# Exploring an antibody interface on a Tudor domain protein

The surface this antibody covers is a patch of beta strands and adjoining loops, where a cysteine and a methionine lie among glutamates, polar side chains and exposed backbone. It belongs to the hypervirulence associated protein TUDOR domain-containing protein from leotiomyceta, and the sequence here may be just one domain.

Target: MPQYKEGQNVRYKPVGGPDSNTPESTGCIMSVLTEPGTQAGRNVDASESRPRYEIENQNTGKTTTIYEENILGTV

Starting antibody Fv: VH: EVQLVESGGGLVKPGGSLKLSCAASGFTFSEYVMSWVRQSPEKRLEWVATIFKSASTTYYPDSVKGRFTISRDNAKNTLYLQMSSLRSDDTAIYYCTRWQKIGLILGYWGQGTILTVSS VL: DIVVTQSPKFMSTSAGDRVSITCKARQDVGKNFNWYQQKPGQSPKLLIYRVSNRHTGVPDRFTGSGSGTDFTLTISSVQSEDVADYFCQQYNNGILTFGAGTKLELK

Here is the predicted structure of the unmutated complex.
Amino acid sequence: MPQYKEGQNVRYKPVGGPDSNTPESTGCIMSVLTEPGTQAGRNVDASESRPRYEIENQNTGKTTTIYEENILGTV
Amino acid sequence: EVQLVESGGGLVKPGGSLKLSCAASGFTFSEYVMSWVRQSPEKRLEWVATIFKSASTTYYPDSVKGRFTISRDNAKNTLYLQMSSLRSDDTAIYYCTRWQKIGLILGYWGQGTILTVSS
Amino acid sequence: DIVVTQSPKFMSTSAGDRVSITCKARQDVGKNFNWYQQKPGQSPKLLIYRVSNRHTGVPDRFTGSGSGTDFTLTISSVQSEDVADYFCQQYNNGILTFGAGTKLELK
Repeated sequence: MPQYKEGQNVRYKPVGGPDSNTPESTGCIMSVLTEPGTQAGRNVDASESRPRYEIENQNTGKTTTIYEENILGTV
Repeated sequence: EVQLVESGGGLVKPGGSLKLSCAASGFTFSEYVMSWVRQSPEKRLEWVATIFKSASTTYYPDSVKGRFTISRDNAKNTLYLQMSSLRSDDTAIYYCTRWQKIGLILGYWGQGTILTVSS
Repeated sequence: DIVVTQSPKFMSTSAGDRVSITCKARQDVGKNFNWYQQKPGQSPKLLIYRVSNRHTGVPDRFTGSGSGTDFTLTISSVQSEDVADYFCQQYNNGILTFGAGTKLELK
């Protein structure tokens, strides 16, 4: 079950796990997948228990796709 | 080429209802976030609704929340705005807009359809 | 309850002049800040996106700048075809807010 929805601004880590040394980024959720599909130009896996998020970085405009564990919270 | 064609505007009395449509072509409609923006007779722009690709996520400003409903039919490439409890200050040109994929940008605007709310 | 403040409301200038239009956001929106141009009798169209990027076909005389809460649109040498209304717009958590607009006229 997704905790976040399209249009929300979130803090996230674009690479690595949530506990990695990757700096936090802030961005906007552009799509949420609960089944396999395409995000950020990539084919990705997703399910109701492990939803996947397409996020656009608010400072760089770079789009990435991550699982929910890499989202650290809303802003 | 991207085209957005609004329809359904007209003259409505206060308290009335009206449904606007926007026919989209030239792009994969289901892949884009869509919004409605209105322009008052004083030329002020006000965003009034957004619907994301899933069609279940929508946003509204307080000025229209509870009175306006945005929806989409991805099979028909059509965006809708159902308006109810209309007031004179809802009088405006209503534009259908498509977001770009980068920058949270209203990149394409239709020609608009005119709603006049008057007794 | 002002969210985006745009100034000036009206600007009367001569062709070739350098002009600036400013918008102040209530809070830091990163680069989620855009500018639109609306020529007489036309729909608005995208001019500058993500603070400083010109949309396709926009002449170099239009530049966007700013950061944090303060944003500026500059026209380095105004031409007659630049007579228009100009609007800034911010995005934050699903909410889009436009500035009140600036009407640019030639003397």

HC and LC mark the antibody's heavy and light chain residues, numbered sequentially along each chain, and residues without a prefix are the target's. All structures are models, and every effect on binding is computed from them, not measured. Each mutant is built on, and compared with, the best design so far, called the template.

## LC I95L and LC L96I

What happens when LC I95L and LC L96I swap neighbouring side chains in CDR-L3? The mutant ranks about the same, and the template stays. Neither position holds a steady target contact before or after, which may explain the indifference, although LC Y91 now rests against G7.

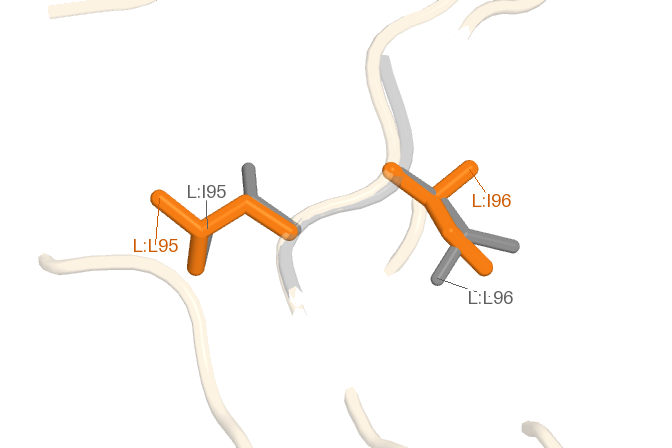
LC I95L and LC L96I, with old side chains gray and new ones orange; target residues, otherwise blue, are too distant to appear. In every panel, a dashed line is a polar contact in that particular model; only those that persist from model to model count as bonds in the text.

## HC T57Y, LC G30I and LC G94M

How does the design respond to the larger side chains of HC T57Y, LC G30I and LC G94M? It ranks far worse, and all three are dropped.

In CDR-H2, HC Y57 lies against K5 and E6 but lacks threonine's hydrogen bond to E6. In CDR-L3, LC M94 trades a backbone hydrogen bond with G7 for packing against G7 and Q8, and LC N93 loses its backbone bond to N9. LC position 30, in CDR-L1, only grazes Q58 and N59 either way. The lost hydrogen bonds are a plausible cause, but no single replacement can be blamed.

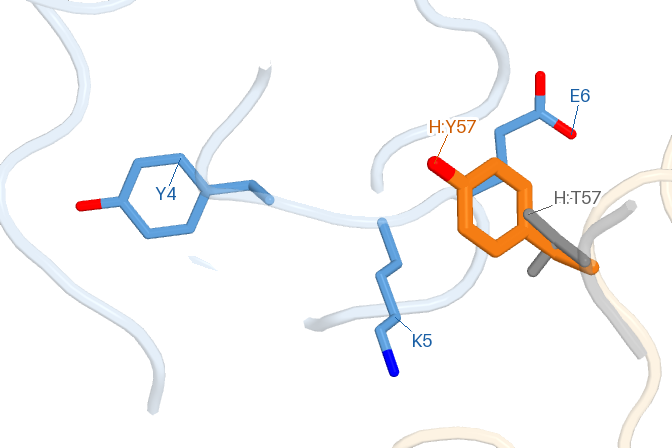
HC T57Y beside target Y4, K5 and E6.

## HC Y59T, HC L104N and LC N93Q

What do HC Y59T, HC L104N and LC N93Q do together? The predicted effect is strongly negative, so the template is unchanged.

In the template, HC Y59 of CDR-H2 covers K5, E6 and G7, HC L104 of CDR-H3 sits on the hydrophobic C28 and M30, and LC N93 hydrogen-bonds to N9 and V75. The mutant cannot be placed reliably on the target, so its own contacts are unknown.

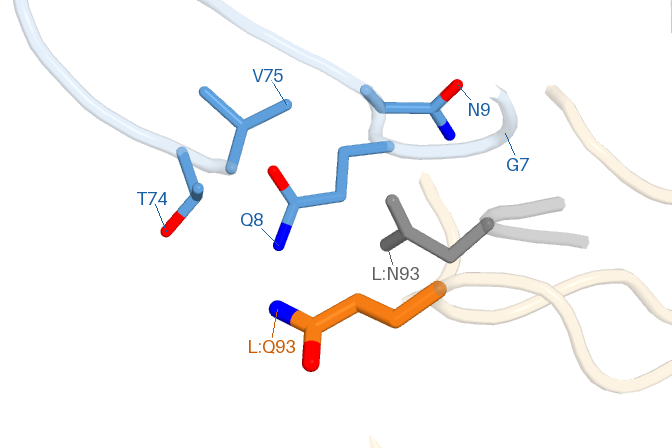
LC N93Q near target G7, Q8, N9, T74 and V75.

## LC Y91S

How does LC Y91S, which keeps a hydroxyl but removes the ring, fare in CDR-L3? It ranks far lower and is discarded. Tyrosine leans on C28 and hydrogen-bonds to the G7 backbone, whereas serine makes no lasting contact, probably because it is too short to reach.

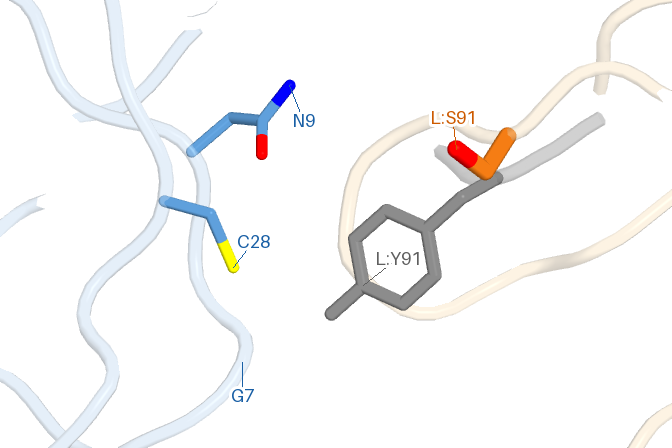
LC Y91S with target G7, N9 and C28.

## LC G30Q and LC F33L

What comes of LC G30Q and LC F33L in CDR-L1? The modelled interface improves, and this mutant becomes the template.

Where glycine merely brushes Q58 and N59, LC Q30 hydrogen-bonds through its backbone to Q58 and lies against V75, though LC K31 stops packing against N59. LC position 33 has no steady contact in either form. Glutamine offers the more visible explanation, but leucine could contribute by shaping the loop.

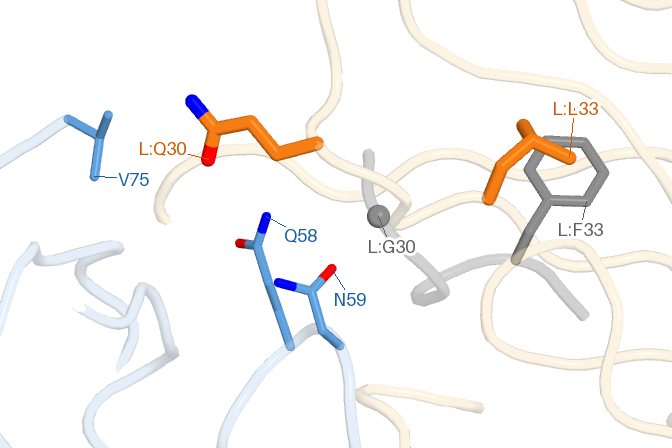
LC G30Q and LC F33L with target Q58, N59 and V75.

## LC N93Y

What if LC N93Y puts an aromatic ring into CDR-L3? The replacement is expected to hurt badly and is not kept.

Asparagine hydrogen-bonds to the backbones of N9 and V75, while its own backbone bonds to N9. Tyrosine only rests on Q8, and neighbouring LC G94 loses its bond to G7. A small amide, able to both donate and accept hydrogen bonds, seems well matched to this exposed backbone.

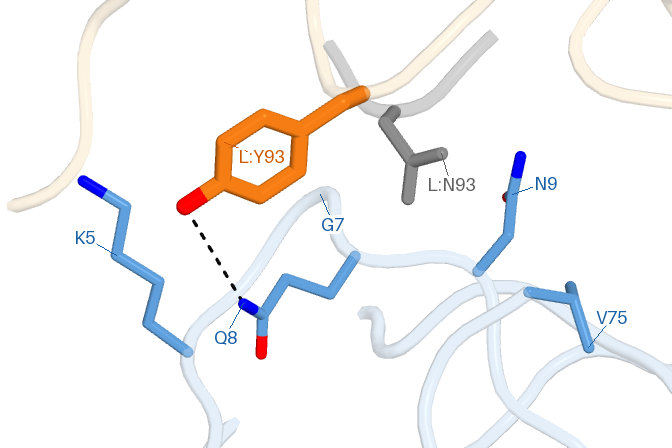
LC N93Y among target K5, G7, Q8, N9 and V75.

## HC W99F and HC I102R

How does CDR-H3 take HC W99F and HC I102R? The mutant ranks worse, and the template stands. HC W99 covers M30, a contact the smaller phenylalanine does not sustain. HC I102 sits against G61, while arginine only skims E56 and G61 and forms no salt bridge. Lost packing at either site could be responsible.

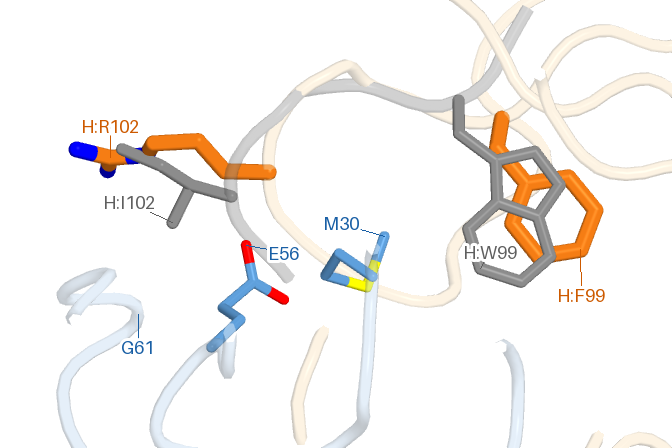
HC W99F and HC I102R with target M30, E56 and G61.

## HC I102V, HC I105T and LC Y91F

Where do HC I102V, HC I105T and LC Y91F leave the design? It ranks higher, and all three enter the template.

HC V102 still meets G61, and HC position 105, also in CDR-H3, has no steady contact either way. LC F91 gives up the hydrogen bond to G7 but stays on C28. Elsewhere, HC L104 gains packing against E56, LC R50 settles on T60, and LC Q30 hydrogen-bonds to T26. The credit cannot be divided, but comparison with LC Y91S suggests that the ring matters more than the hydroxyl.

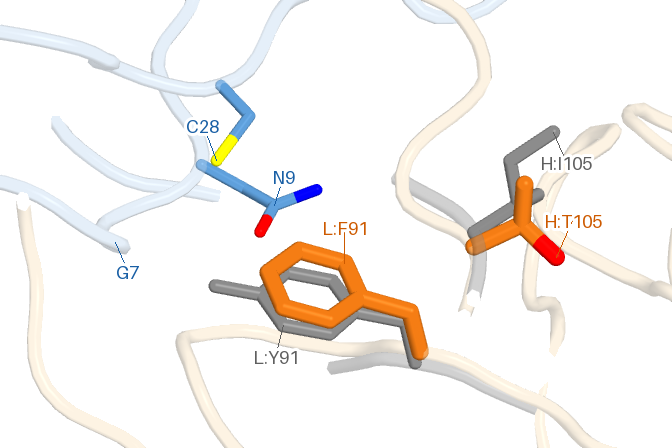
LC Y91F and HC I105T with target G7, N9 and C28.

## LC N32S

What does the shorter polar side chain of LC N32S do in CDR-L1? Its predicted effect is positive, and it joins the template.

Asparagine simply rests against Q58, whereas serine hydrogen-bonds to it. LC V29 also gains a backbone bond to Q58, and LC Q30 packs against Q58 and N59. The smaller residue appears to let the two loops fit more closely.

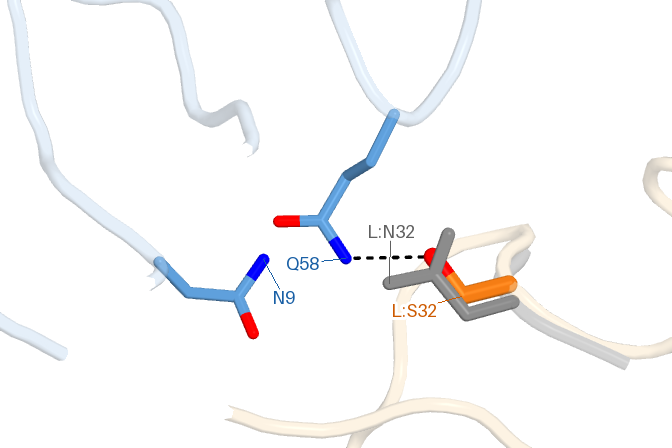
LC N32S beside target N9 and Q58.

## HC T57H and LC R50V

What follows from pairing HC T57H with LC R50V? The modelled interface deteriorates, and neither is retained.

HC H57 preserves hydrogen bonding to E6 and adds contact with K5. In CDR-L2, LC R50 lies along N59, T60 and G61 and bonds to the N59 and T60 backbones, while valine hardly reaches that loop. Losing arginine is the likelier cause, though it is not tested alone.

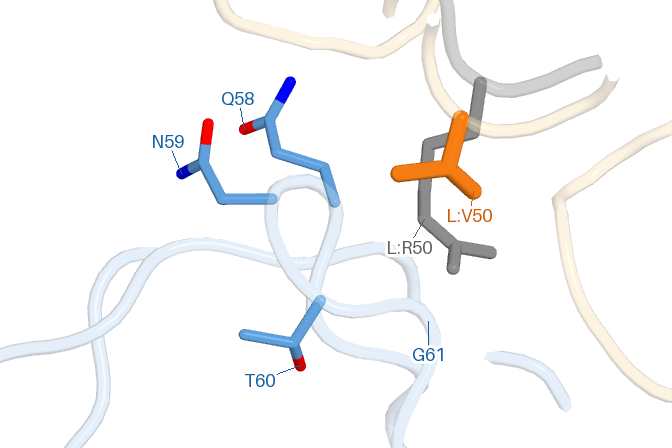
LC R50V with target Q58, N59, T60 and G61.

## HC T57S

Does removing a methyl group with HC T57S make a difference? The ranking is essentially unchanged, and the template keeps threonine. Serine packs against E6 and hydrogen-bonds to it just as threonine does, and HC S54 adds a backbone bond to E6. The methyl group looks dispensable.

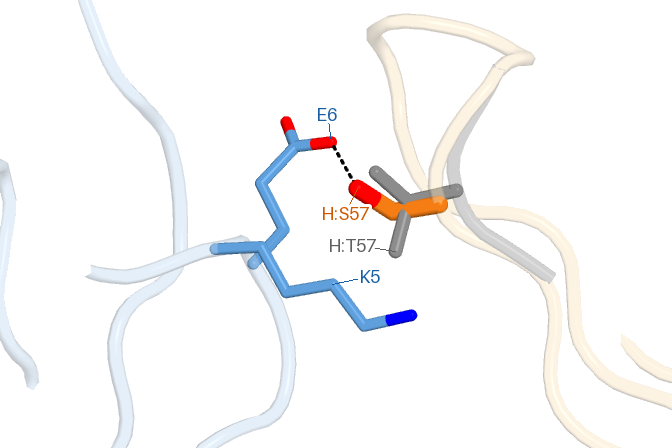
HC T57S next to target K5 and E6.

## HC F52E and HC G103R

What is the effect of adding charges with HC F52E and HC G103R? The mutant ranks far worse and is set aside.

In the template, HC F52 of CDR-H2 covers E6 and G7, and the backbone of HC G103 in CDR-H3 bonds to E56. No trustworthy arrangement emerges for the mutant. Glutamate might repel E6, and arginine might not fit in place of glycine, but both ideas are conjecture.

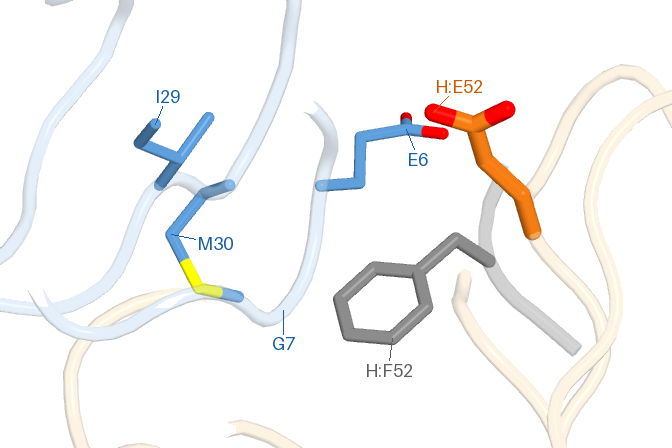
HC F52E, laid onto the template's pose, with target E6, G7, I29 and M30.

## HC L104F, LC S32V and LC L96I

How do the hydrophobic replacements HC L104F, LC S32V and LC L96I play out? Together they are expected to hurt, so the template remains.

HC F104 keeps leucine's contacts with C28, M30 and E56 and adds Q58, while LC position 96 stays disengaged. LC V32 touches Q58 but lacks serine's hydrogen bond, and the LC V29 bond to Q58 disappears too. Those losses may outweigh a new bond from LC Q30 to Q58.

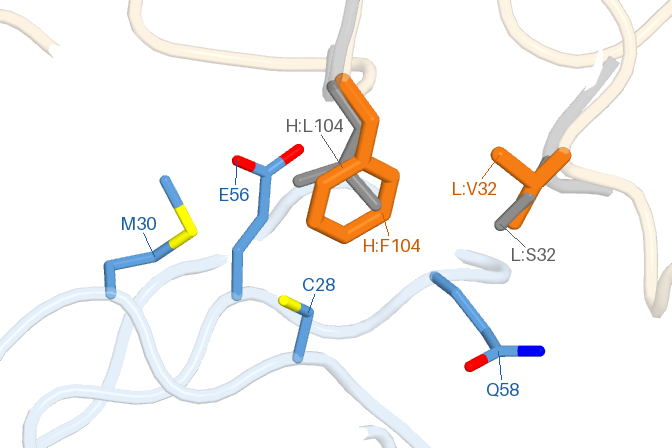
HC L104F and LC S32V with target C28, M30, E56 and Q58.

## HC T57R and LC K31N

What if HC T57R adds a positive charge while LC K31N removes one? The mutant ranks lower and is not carried forward.

HC R57 loses the hydrogen bond to E6 and brings its charge near the similarly charged K5. In CDR-L1, LC N31 hydrogen-bonds to N59 in place of lysine's backbone bond and packing, while the bonds from LC V29 to Q58 and LC Q30 to N59 vanish. Repulsion, a loosened loop or both could explain the result.

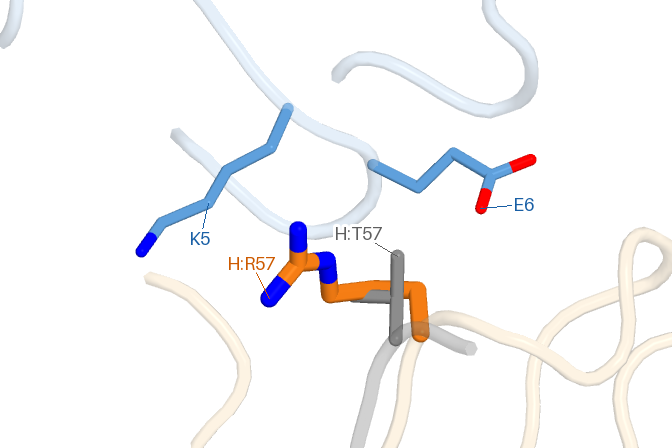
HC T57R beside target K5 and E6.

## LC L96I

What does LC L96I do by itself? Its predicted effect is neutral, and the template is unchanged. Neither isomer engages the target steadily, and LC Q30 loses its packing against N59 at no evident cost.

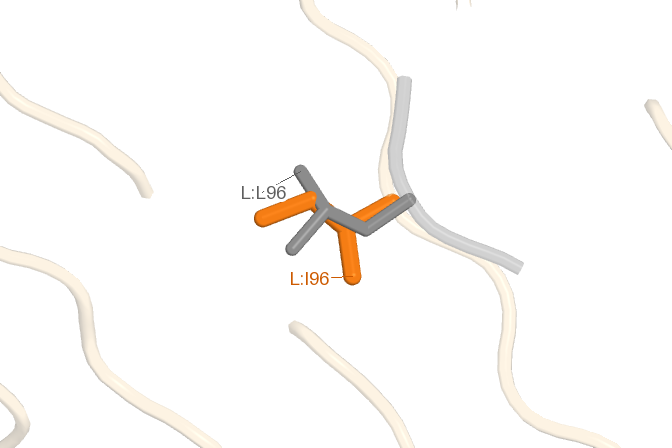
LC L96I, with no target residue near enough to draw.

## The design and its target

The best design overall carries HC I102V, HC I105T, LC G30Q, LC N32S, LC F33L and LC Y91F. It ranks far better than the start, and its interface is predicted with confidence.

Final sequence: VH: EVQLVESGGGLVKPGGSLKLSCAASGFTFSEYVMSWVRQSPEKRLEWVATIFKSASTTYYPDSVKGRFTISRDNAKNTLYLQMSSLRSDDTAIYYCTRWQKVGLTLGYWGQGTILTVSS VL: DIVVTQSPKFMSTSAGDRVSITCKARQDVQKSLNWYQQKPGQSPKLLIYRVSNRHTGVPDRFTGSGSGTDFTLTISSVQSEDVADYFCQQFNNGILTFGAGTKLELK

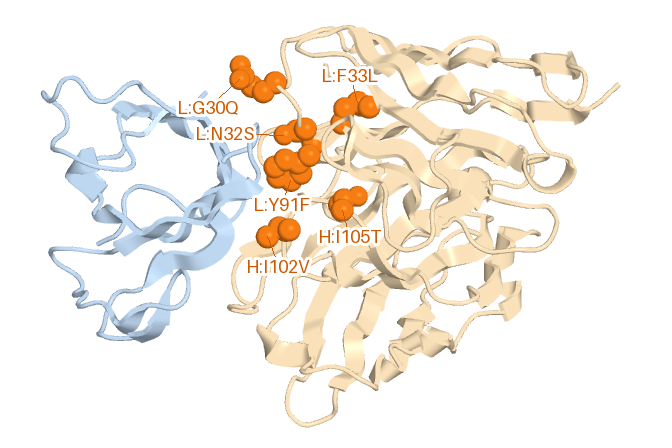
The whole final complex, with the target pale blue, the antibody pale orange and side chains that differ from the start as orange spheres.

The predictions favor hydrophobic cover over C28 and M30, supplied by HC W99, HC L104 and an aromatic ring at LC position 91. Around E6 and G7, they favor keeping the rings of HC F52 and HC Y59, with a small hydroxyl side chain at HC position 57. HC K53 pairs with E54 and HC S54 bonds to E6, though neither is varied.

Elsewhere the models prefer closely fitted hydrogen bonds: LC N93 and LC G94 against G7, N9 and V75, and LC Q30, LC K31, LC S32 and LC R50 along the loop from Q58 to G61.

Single replacements argue most clearly against serine at LC position 91 and tyrosine at LC position 93. Combined mutants suggest, less firmly, avoiding like charges near K5 or E6, bulky residues in place of glycines whose backbones bond to the target, and hydrophobic groups that displace hydrogen bonds.